Side-chain swaps in a minibinder against a DNA polymerase III delta domain protein

The target was a protein from Candidatus Woesebacteria annotated as containing a DNA polymerase III delta N-terminal domain. The site was a mostly helical surface running from E151 to A187, where hydrophobic side chains such as I154, L161, L168, L175 and L182 lay among polar and charged ones such as Y155, H158, H162, K169, K176 and N179.

Target sequence: MHAYLFSGPDVDEVTKKVADFISDRKLKAIEFHLETIGQVRDLKNFVKLAQDANTIILIKNIDHATVPACNAFLKTLEEPQKNVQFILTASSVHSILPTIVSRCQVVKVTSNKRQVTRFENLEKFLSASVGGKLATIDKIRGREEALSFIENIIYQLHGTLHHQDKDLKTVAQNLKFANFTLSALKANGNVGLQLTNFTLNYVN

The binder was a 70-residue miniprotein with two helices joined by a loop.

Starting binder sequence: MSSSSRRRRRREEALEEFDELFDEHFEAFREGWDSADSEEEFQELLERMQEYIDQMEEVVEELEEIEEEQ

Backbone model:
């Protein structure tokens, strides 16, 4: 196996696992950025010229690469490379072309799901105007933060179902929207669009 | 008196259904998602999540009917 895919929602845990993997094997790692097809070309040239043994090419956040870049990289990944191994990282296996995933040994990096966003901040978000909510989601900077945010909202809304002074139908409708948003984020949906859609559908 | 008590009982039953759906589907979805290793497992989880969302919609529709029976 000449390629590994470290996948997990917690970037810091993924980074740590990769660092440990490289250190344990006493290998030299070279980091490449692979977002565009031009960067894939640079990688291909490097791989062709590599004569040194035991070089690791580390590609972080392969789930951020364009589809054309991923397809171009697939050709390099399919070819046996005597002196080169690949390590890829992603937040989710599902955000990567299945053909790339099938050529990798997948290493799942689990996260501690008990880290909870502050309840006080969630209540302020849920009670805010649409404009206030939009300002808040503009500060969310990635899929992992967005997933954590939506999961905490789901827990909050589910707890709210038990409040006698709330309209049960409205809370249930909002809970449905939150679960839809979580599903869309897990299915590699656009983070900004999905959070905006949730906010615009939310009923105070 | 029976109509007010009946409406309250039906609302409580709907709440219990939401709790059961949450315990059965949402928690299983979260745990399954972290352990999914293949596209097949991932697609099955997405389908399960869609089923959960559809079941929530059915309960919302039931609540709407209860509200209209006033």
């Amino acid at each position: 196996m000449h390629a590994y895919l470290f996948s997990g929602p917690d970037v810091d845990e993924v980074t740590k696992k990769v660092a440990d993997f490289i250190s344990d094997r006493k290998l030299k790692a070279i980091e490449f950025h692979l977002e565009t097809i031009g960067q894939v070309r640079d990688l291909k040239n490097f791989v062709k010229l590599a004569q040194d043994a035991n070089t690791i090419i580390l590609i972080k956040n392969i789930d951020h690469a364009t589809v054309p870049a991923c397809n171009a990289f697939l050709k390099t990944l399919e070819e046996p490379q005597k002196n080169v191994q690949f390590i890829l990282t992603a937040s989710s296996v599902h955000s990567i072309l299945p053909t790339i995933v099938s050529r990798c040994q997948v290493v799942k990096v689990t996260s501690n799901k008990r880290q909870v966003t502050r309840f006080e901040n969630l209540e302020k978000f849920l009670s805010a105007s649409v404009g206030g909510k939009l300002a808040t989601i503009d500060k969310i900077r990635g899929r992992e933060e967005a997933l954590s945010f939506i999961e905490n909202i789901i827990y909050q809304l589910h707890g709210t179902l038990h409040h006698q002074d709330k309209d049960l139908k409205t809370v249930a409708q909002n809970l449905k929207f939150a679960n839809f948003t979580l599903s869309a984020l897990k299915a590699n949906g656009n983070v900004g669009l999905q959070l905006t859609n949730f906010t615009l559908n939310y009923v105070n | 008196m029976s109509s007010s008590s009946r409406r309250r009982r039906r609302r409580e039953e709907a709440l219990e259904e939401f709790d059961e759906l949450f315990d059965e589907h949402f928690e299983a979805f979260r745990e399954g998602w972290d352990s999914a290793d293949s596209e097949e497992e991932f697609q099955e989880l997405l389908e399960r999540m869609q089923e959960y969302i559809d079941q929530m919609e059915e309960v919302v529709e039931e609540l709407e009917e209860i509200e209209e029976e006033q």

All structures and binding effects described here were inferred by computation, and none was observed in an experiment. Each mutant was made from the best design so far, called the reference, and compared with it. Swaps always refer to binder residues.

1. The swap F29Q replaced a phenylalanine in helix 1 that had packed against the target's L182 and K186. The mutant was predicted to bind more tightly and became the reference. Q29 kept no steady contact with the target, so no new interaction at this position explained the gain. The ring was evidently dispensable, and a polar amide may have better suited a position that could face solvent.

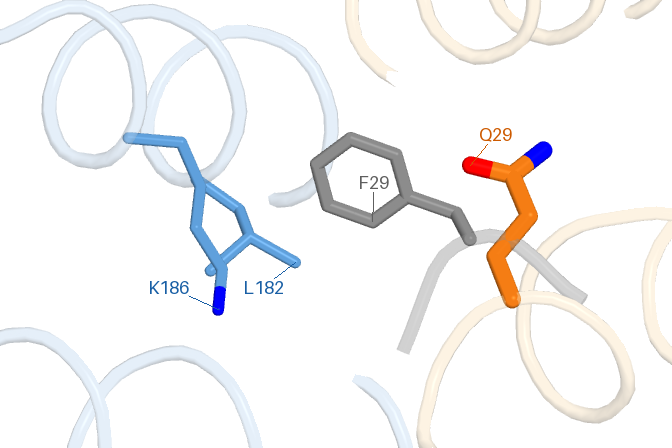
F29Q near target residues L182 and K186, with the old side chain in gray, the new one in orange and the target's residues in blue. Each close-up shows one of several predicted models, with close polar atoms joined by dashes; a bond that most other predictions lack is treated as absent in the text.

2. In helix 2, I53 rested against the target's N179 and F180, and I53F put an aromatic ring in its place. This was predicted to weaken binding greatly, and I53 was retained. The mutant could not be placed on the target with confidence. A plausible reason was that the larger, rigid ring did not fit the space that isoleucine had occupied.

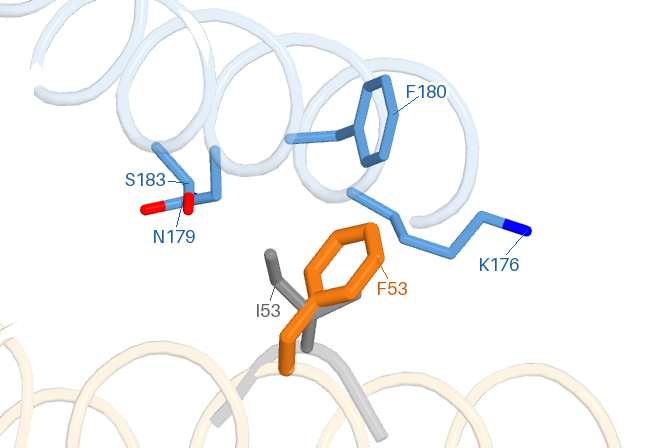
I53F laid onto the reference pose, with target residues K176, N179, F180 and S183.

3. D34L exchanged an acidic residue of helix 1, which lay against the target's T110 in the reference, for a hydrophobic one. The mutant was predicted to bind far more weakly and was set aside. L34 found no lasting partner, while elsewhere the binder's M56 gained contact with target L175 and its L63 lost contact with target K169. Leucine may have been ill suited to these polar surroundings, although the contacts did not account for so large an effect.

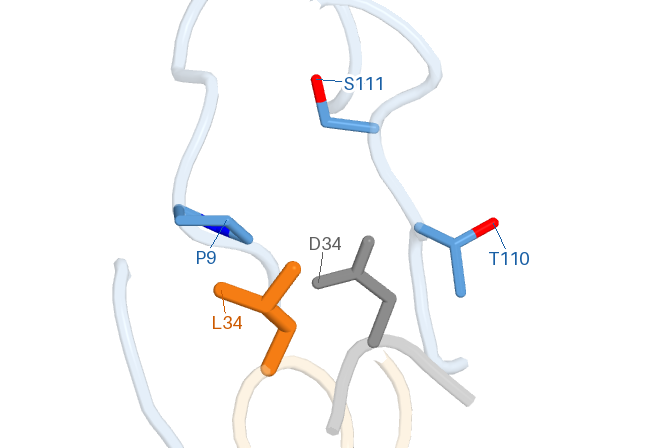
D34L with target residues P9, T110 and S111.

4. D19, also in helix 1, formed hydrogen bonds to the target's H158 and H162 before the swap D19L. Much weaker binding was predicted, so the aspartate stayed. No reliable bound arrangement emerged for the mutant. Leucine is similar to aspartate in shape but its side chain cannot form hydrogen bonds, which suggested that the links to the histidines helped to fix the binder in place.

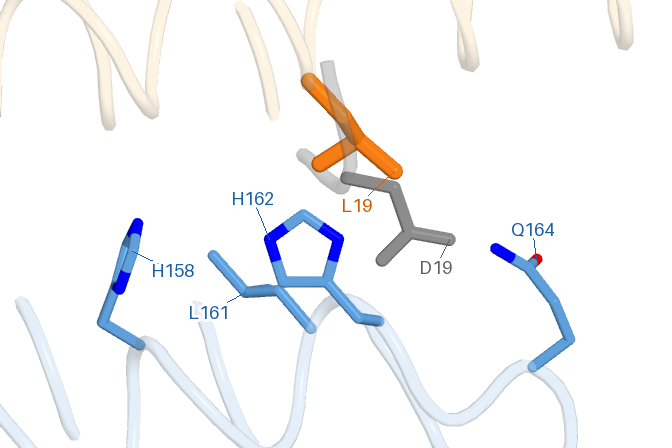
D19L with target residues H158, L161, H162 and Q164.

5. R30T shortened a helix 1 side chain that had been hydrogen-bonded to the target's Y155. The swap was predicted to weaken binding and was not carried forward. T30 only grazed the tyrosine. Threonine has a hydroxyl group, but it probably sat too close to the backbone to replace a bond made by the long arginine.

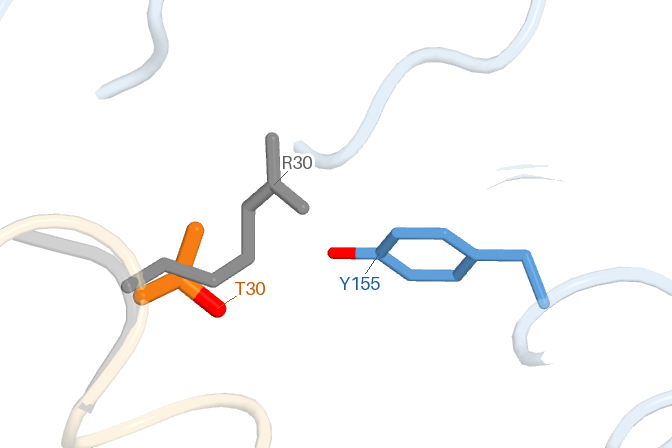
R30T with target residue Y155, the reference binder laid onto the mutant's pose.

6. I53V removed a single carbon from the isoleucine that packed against the target's N179 and F180. This mutant was predicted to bind much more weakly, and the reference stood. V53 scarcely reached F180. The binder's F22 and M56 picked up target I154 and L175, respectively, while its L63 lost target K169. Together with I53F, the result suggested a closely fitted position, with valine too small and phenylalanine too large.

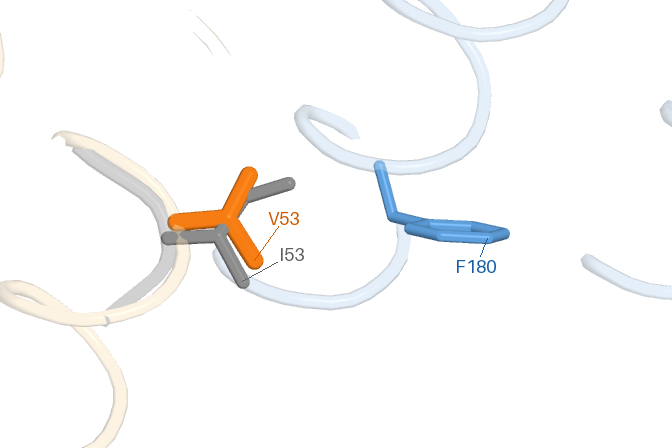
I53V with target residue F180, the reference binder laid onto the mutant's pose.

7. R30E reversed the charge of the arginine that bonded to the target's Y155. The swap was predicted to weaken binding severely and was dropped. E30 lay close to the target's E151, also negative, and the binder's E27 lost both its hydrogen bond to Y155 and its packing there. Charge repulsion probably compounded the loss of the arginine's bond. Binder M56 again reached target L175, without rescuing the mutant.

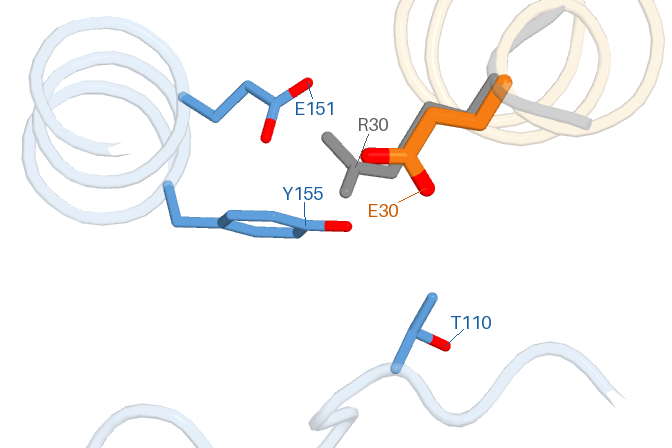
R30E with target residues T110, E151 and Y155, the reference binder laid onto the mutant's pose.

8. F42A removed a helix 2 ring that had only brushed the target's K186. The mutant was predicted to bind far more weakly, and F42 was kept. A42 made no steady target contact, and the binder's F18 and M56 both gained contact with target L175. These changes did not explain the loss. The ring may have supported the binder's own fold, a role that contacts with the target would not reveal.

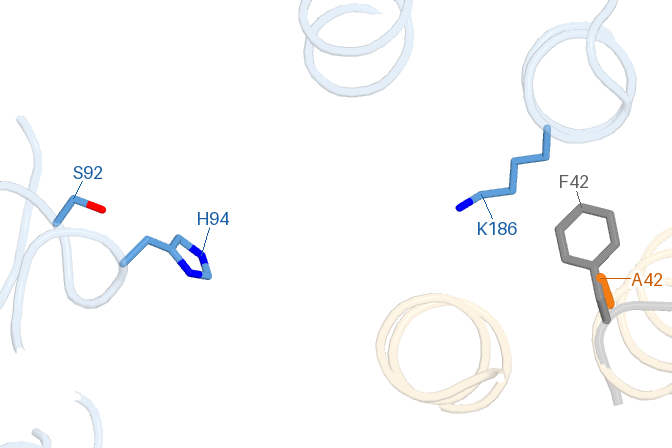
F42A with target residues S92, H94 and K186.

9. F26 in helix 1 was nestled among the target's E151, I154, Y155 and L182, and F26G deleted its side chain. A large weakening of binding was predicted, leaving the reference unchanged. The model gave no dependable placement for this mutant. Glycine would have left a hydrophobic patch uncovered and also tends to destabilize helices, so both effects could have contributed.

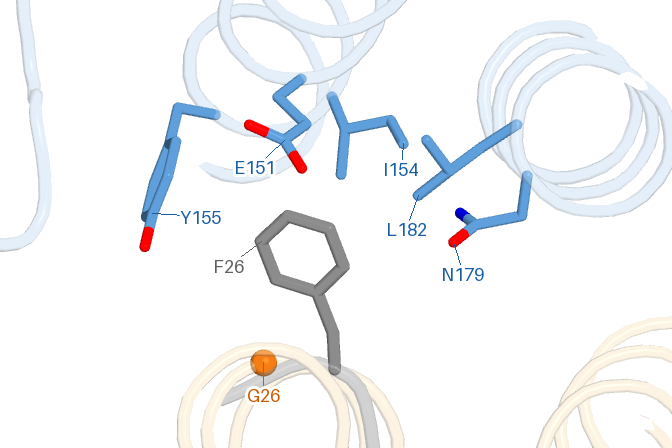
F26G laid onto the reference pose, with target residues E151, I154, Y155, N179 and L182.

10. R30L put a hydrophobic side chain in place of the arginine hydrogen-bonded to the target's Y155. This mutant was predicted to bind much more weakly and was discarded. L30 did pack against target E151 and Y155, while the binder's E27 gained target P9 and its L63 lost target K169. Packing apparently could not substitute for polar bonding here. Threonine, glutamate and leucine had all lost the bond to Y155, and the last two had also brought an unsuitable neighbor, acidic or greasy, up to E151.

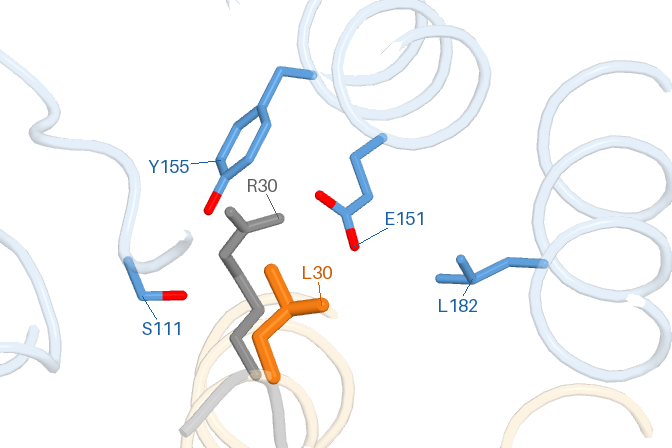
R30L with target residues S111, E151, Y155 and L182, the reference binder laid onto the mutant's pose.

11. F18L reduced the size of a hydrophobic helix 1 residue that lay against the target's L161 and A172. The swap was predicted to strengthen binding, and this mutant, F18L+F29Q, became the reference. L18 kept both partners, while the binder's F22 gained target I154 and its M56 gained target L175. The smaller side chain may have let the helices settle more closely onto the target. Those added contacts had also appeared with I53V, however, so they were not a sufficient explanation.

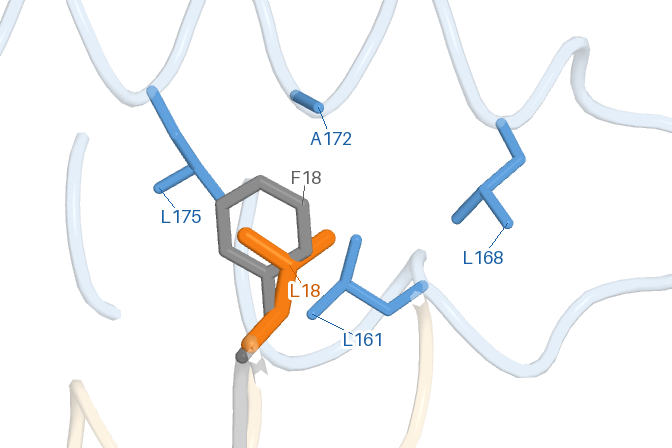
F18L with target residues L161, L168, A172 and L175.

12. M56L replaced the helix 2 methionine that now packed against the target's L175, K176 and N179. The mutant was predicted to bind more tightly and took over as the reference. L56 touched the same residues, and contact with target L168 passed from the binder's R11 to its L18. Leucine is less flexible than methionine and favors helices, so it may have filled the same space at a lower cost in lost motion.

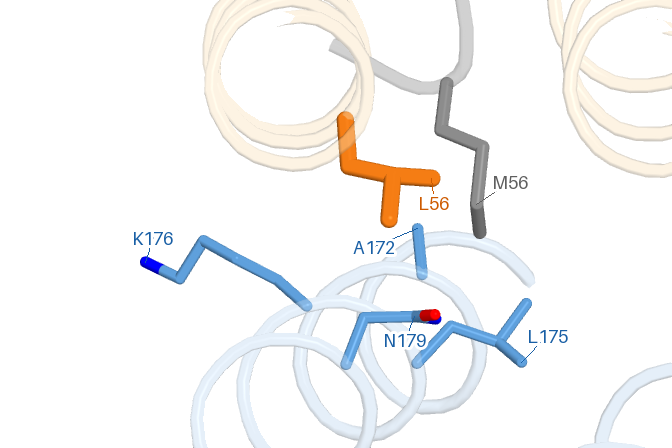
M56L with target residues A172, L175, K176 and N179.

13. E67, near the end of helix 2, packed against the target's K169 and formed a salt bridge with it, but also lay near the like-charged target residue D167. E67Y removed its charge. The swap was predicted to weaken binding and was not adopted. Y67 lay against target Q164 and L168, and the binder shifted on the target. Its H25 formed a hydrogen bond to target N179, and its W33 and M49 gained packing, but its L15 lost target L161 and L168 and its L18 lost L168. Losing the salt bridge and this hydrophobic packing probably outweighed any relief of repulsion.

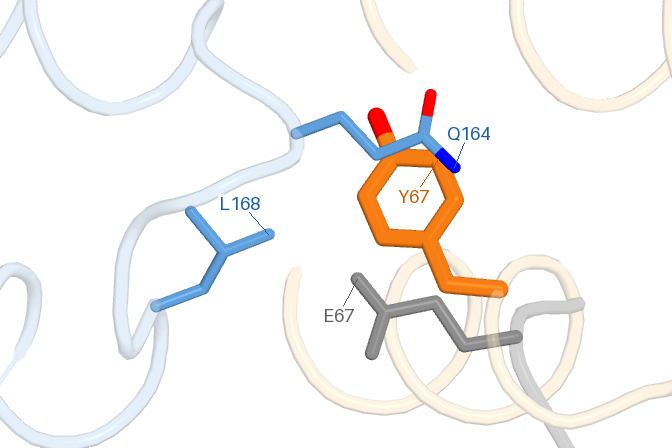
E67Y with target residues Q164 and L168, the reference binder laid onto the mutant's pose.

14. L18D introduced a carboxylate where leucine had packed against the target's L161, L168 and A172. The mutant was predicted to bind far more weakly, so L18 remained. D18 formed a hydrogen bond to target H158 instead, and the binder moved. Its L15, F26 and W33 lost target L168, L182 and K186, respectively. W33 and F42 came to rest on L182, and the binder's D34 approached the like-charged target E151. A hydrophobic patch that had accepted both phenylalanine and leucine was probably a costly place to bury a charge.

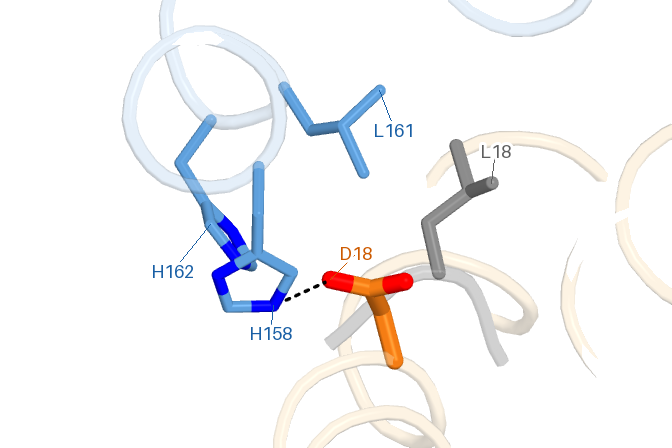
L18D with target residues H158, L161 and H162, the reference binder laid onto the mutant's pose.

15. V60I added a carbon to a helix 2 residue resting on the target's A172 and Q173. Predicted binding was essentially unchanged, and the reference kept its valine. I60 held both partners and also reached target K176, but the binder's E57 stopped packing against that lysine. The gain and the loss may simply have cancelled.

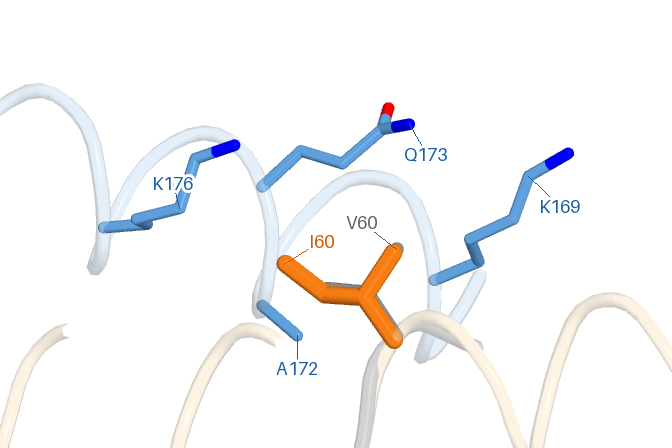
V60I with target residues K169, A172, Q173 and K176, the reference binder laid onto the mutant's pose.

The best design overall was F18L+F29Q+M56L. It was predicted to bind far more tightly than the starting binder, and its interface was modelled with confidence.

Final binder sequence: MSSSSRRRRRREEALEELDELFDEHFEAQREGWDSADSEEEFQELLERMQEYIDQLEEVVEELEEIEEEQ

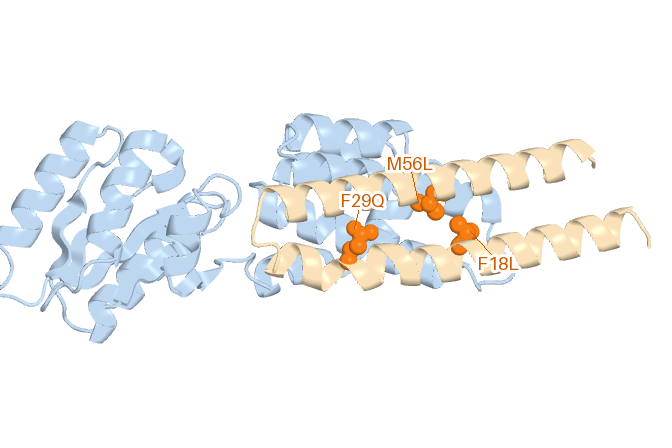
The whole final complex, with the target in pale blue, the binder in pale orange and the side chains that differ from the start as orange spheres.

For this target, the predictions favored hydrophobic side chains of well-matched size along both binder helices. Leucine suited position 18, against the target's L161, L168 and A172, and position 56, against its L175, K176 and N179. Position 26 favored phenylalanine over glycine beside the target's I154, Y155 and L182. Position 53 favored isoleucine against its N179 and F180, whereas position 60 accepted valine or isoleucine. The binder's L15, F22 and L63 extended this packing but were not themselves varied.

The predictions also favored specific polar partners: aspartate at binder position 19 for the target's H158 and H162, arginine at 30 for its Y155, and glutamate at 67 for its K169. Glutamine was preferred to phenylalanine at 29, and D34 and F42 were worth keeping despite their limited contact with the target. The swaps to avoid were those that put a charge into the hydrophobic patch at 18, an acid at 30 beside the target's E151, a larger or smaller side chain at 53, or leucine in place of the polar residues at 19, 30 and 34.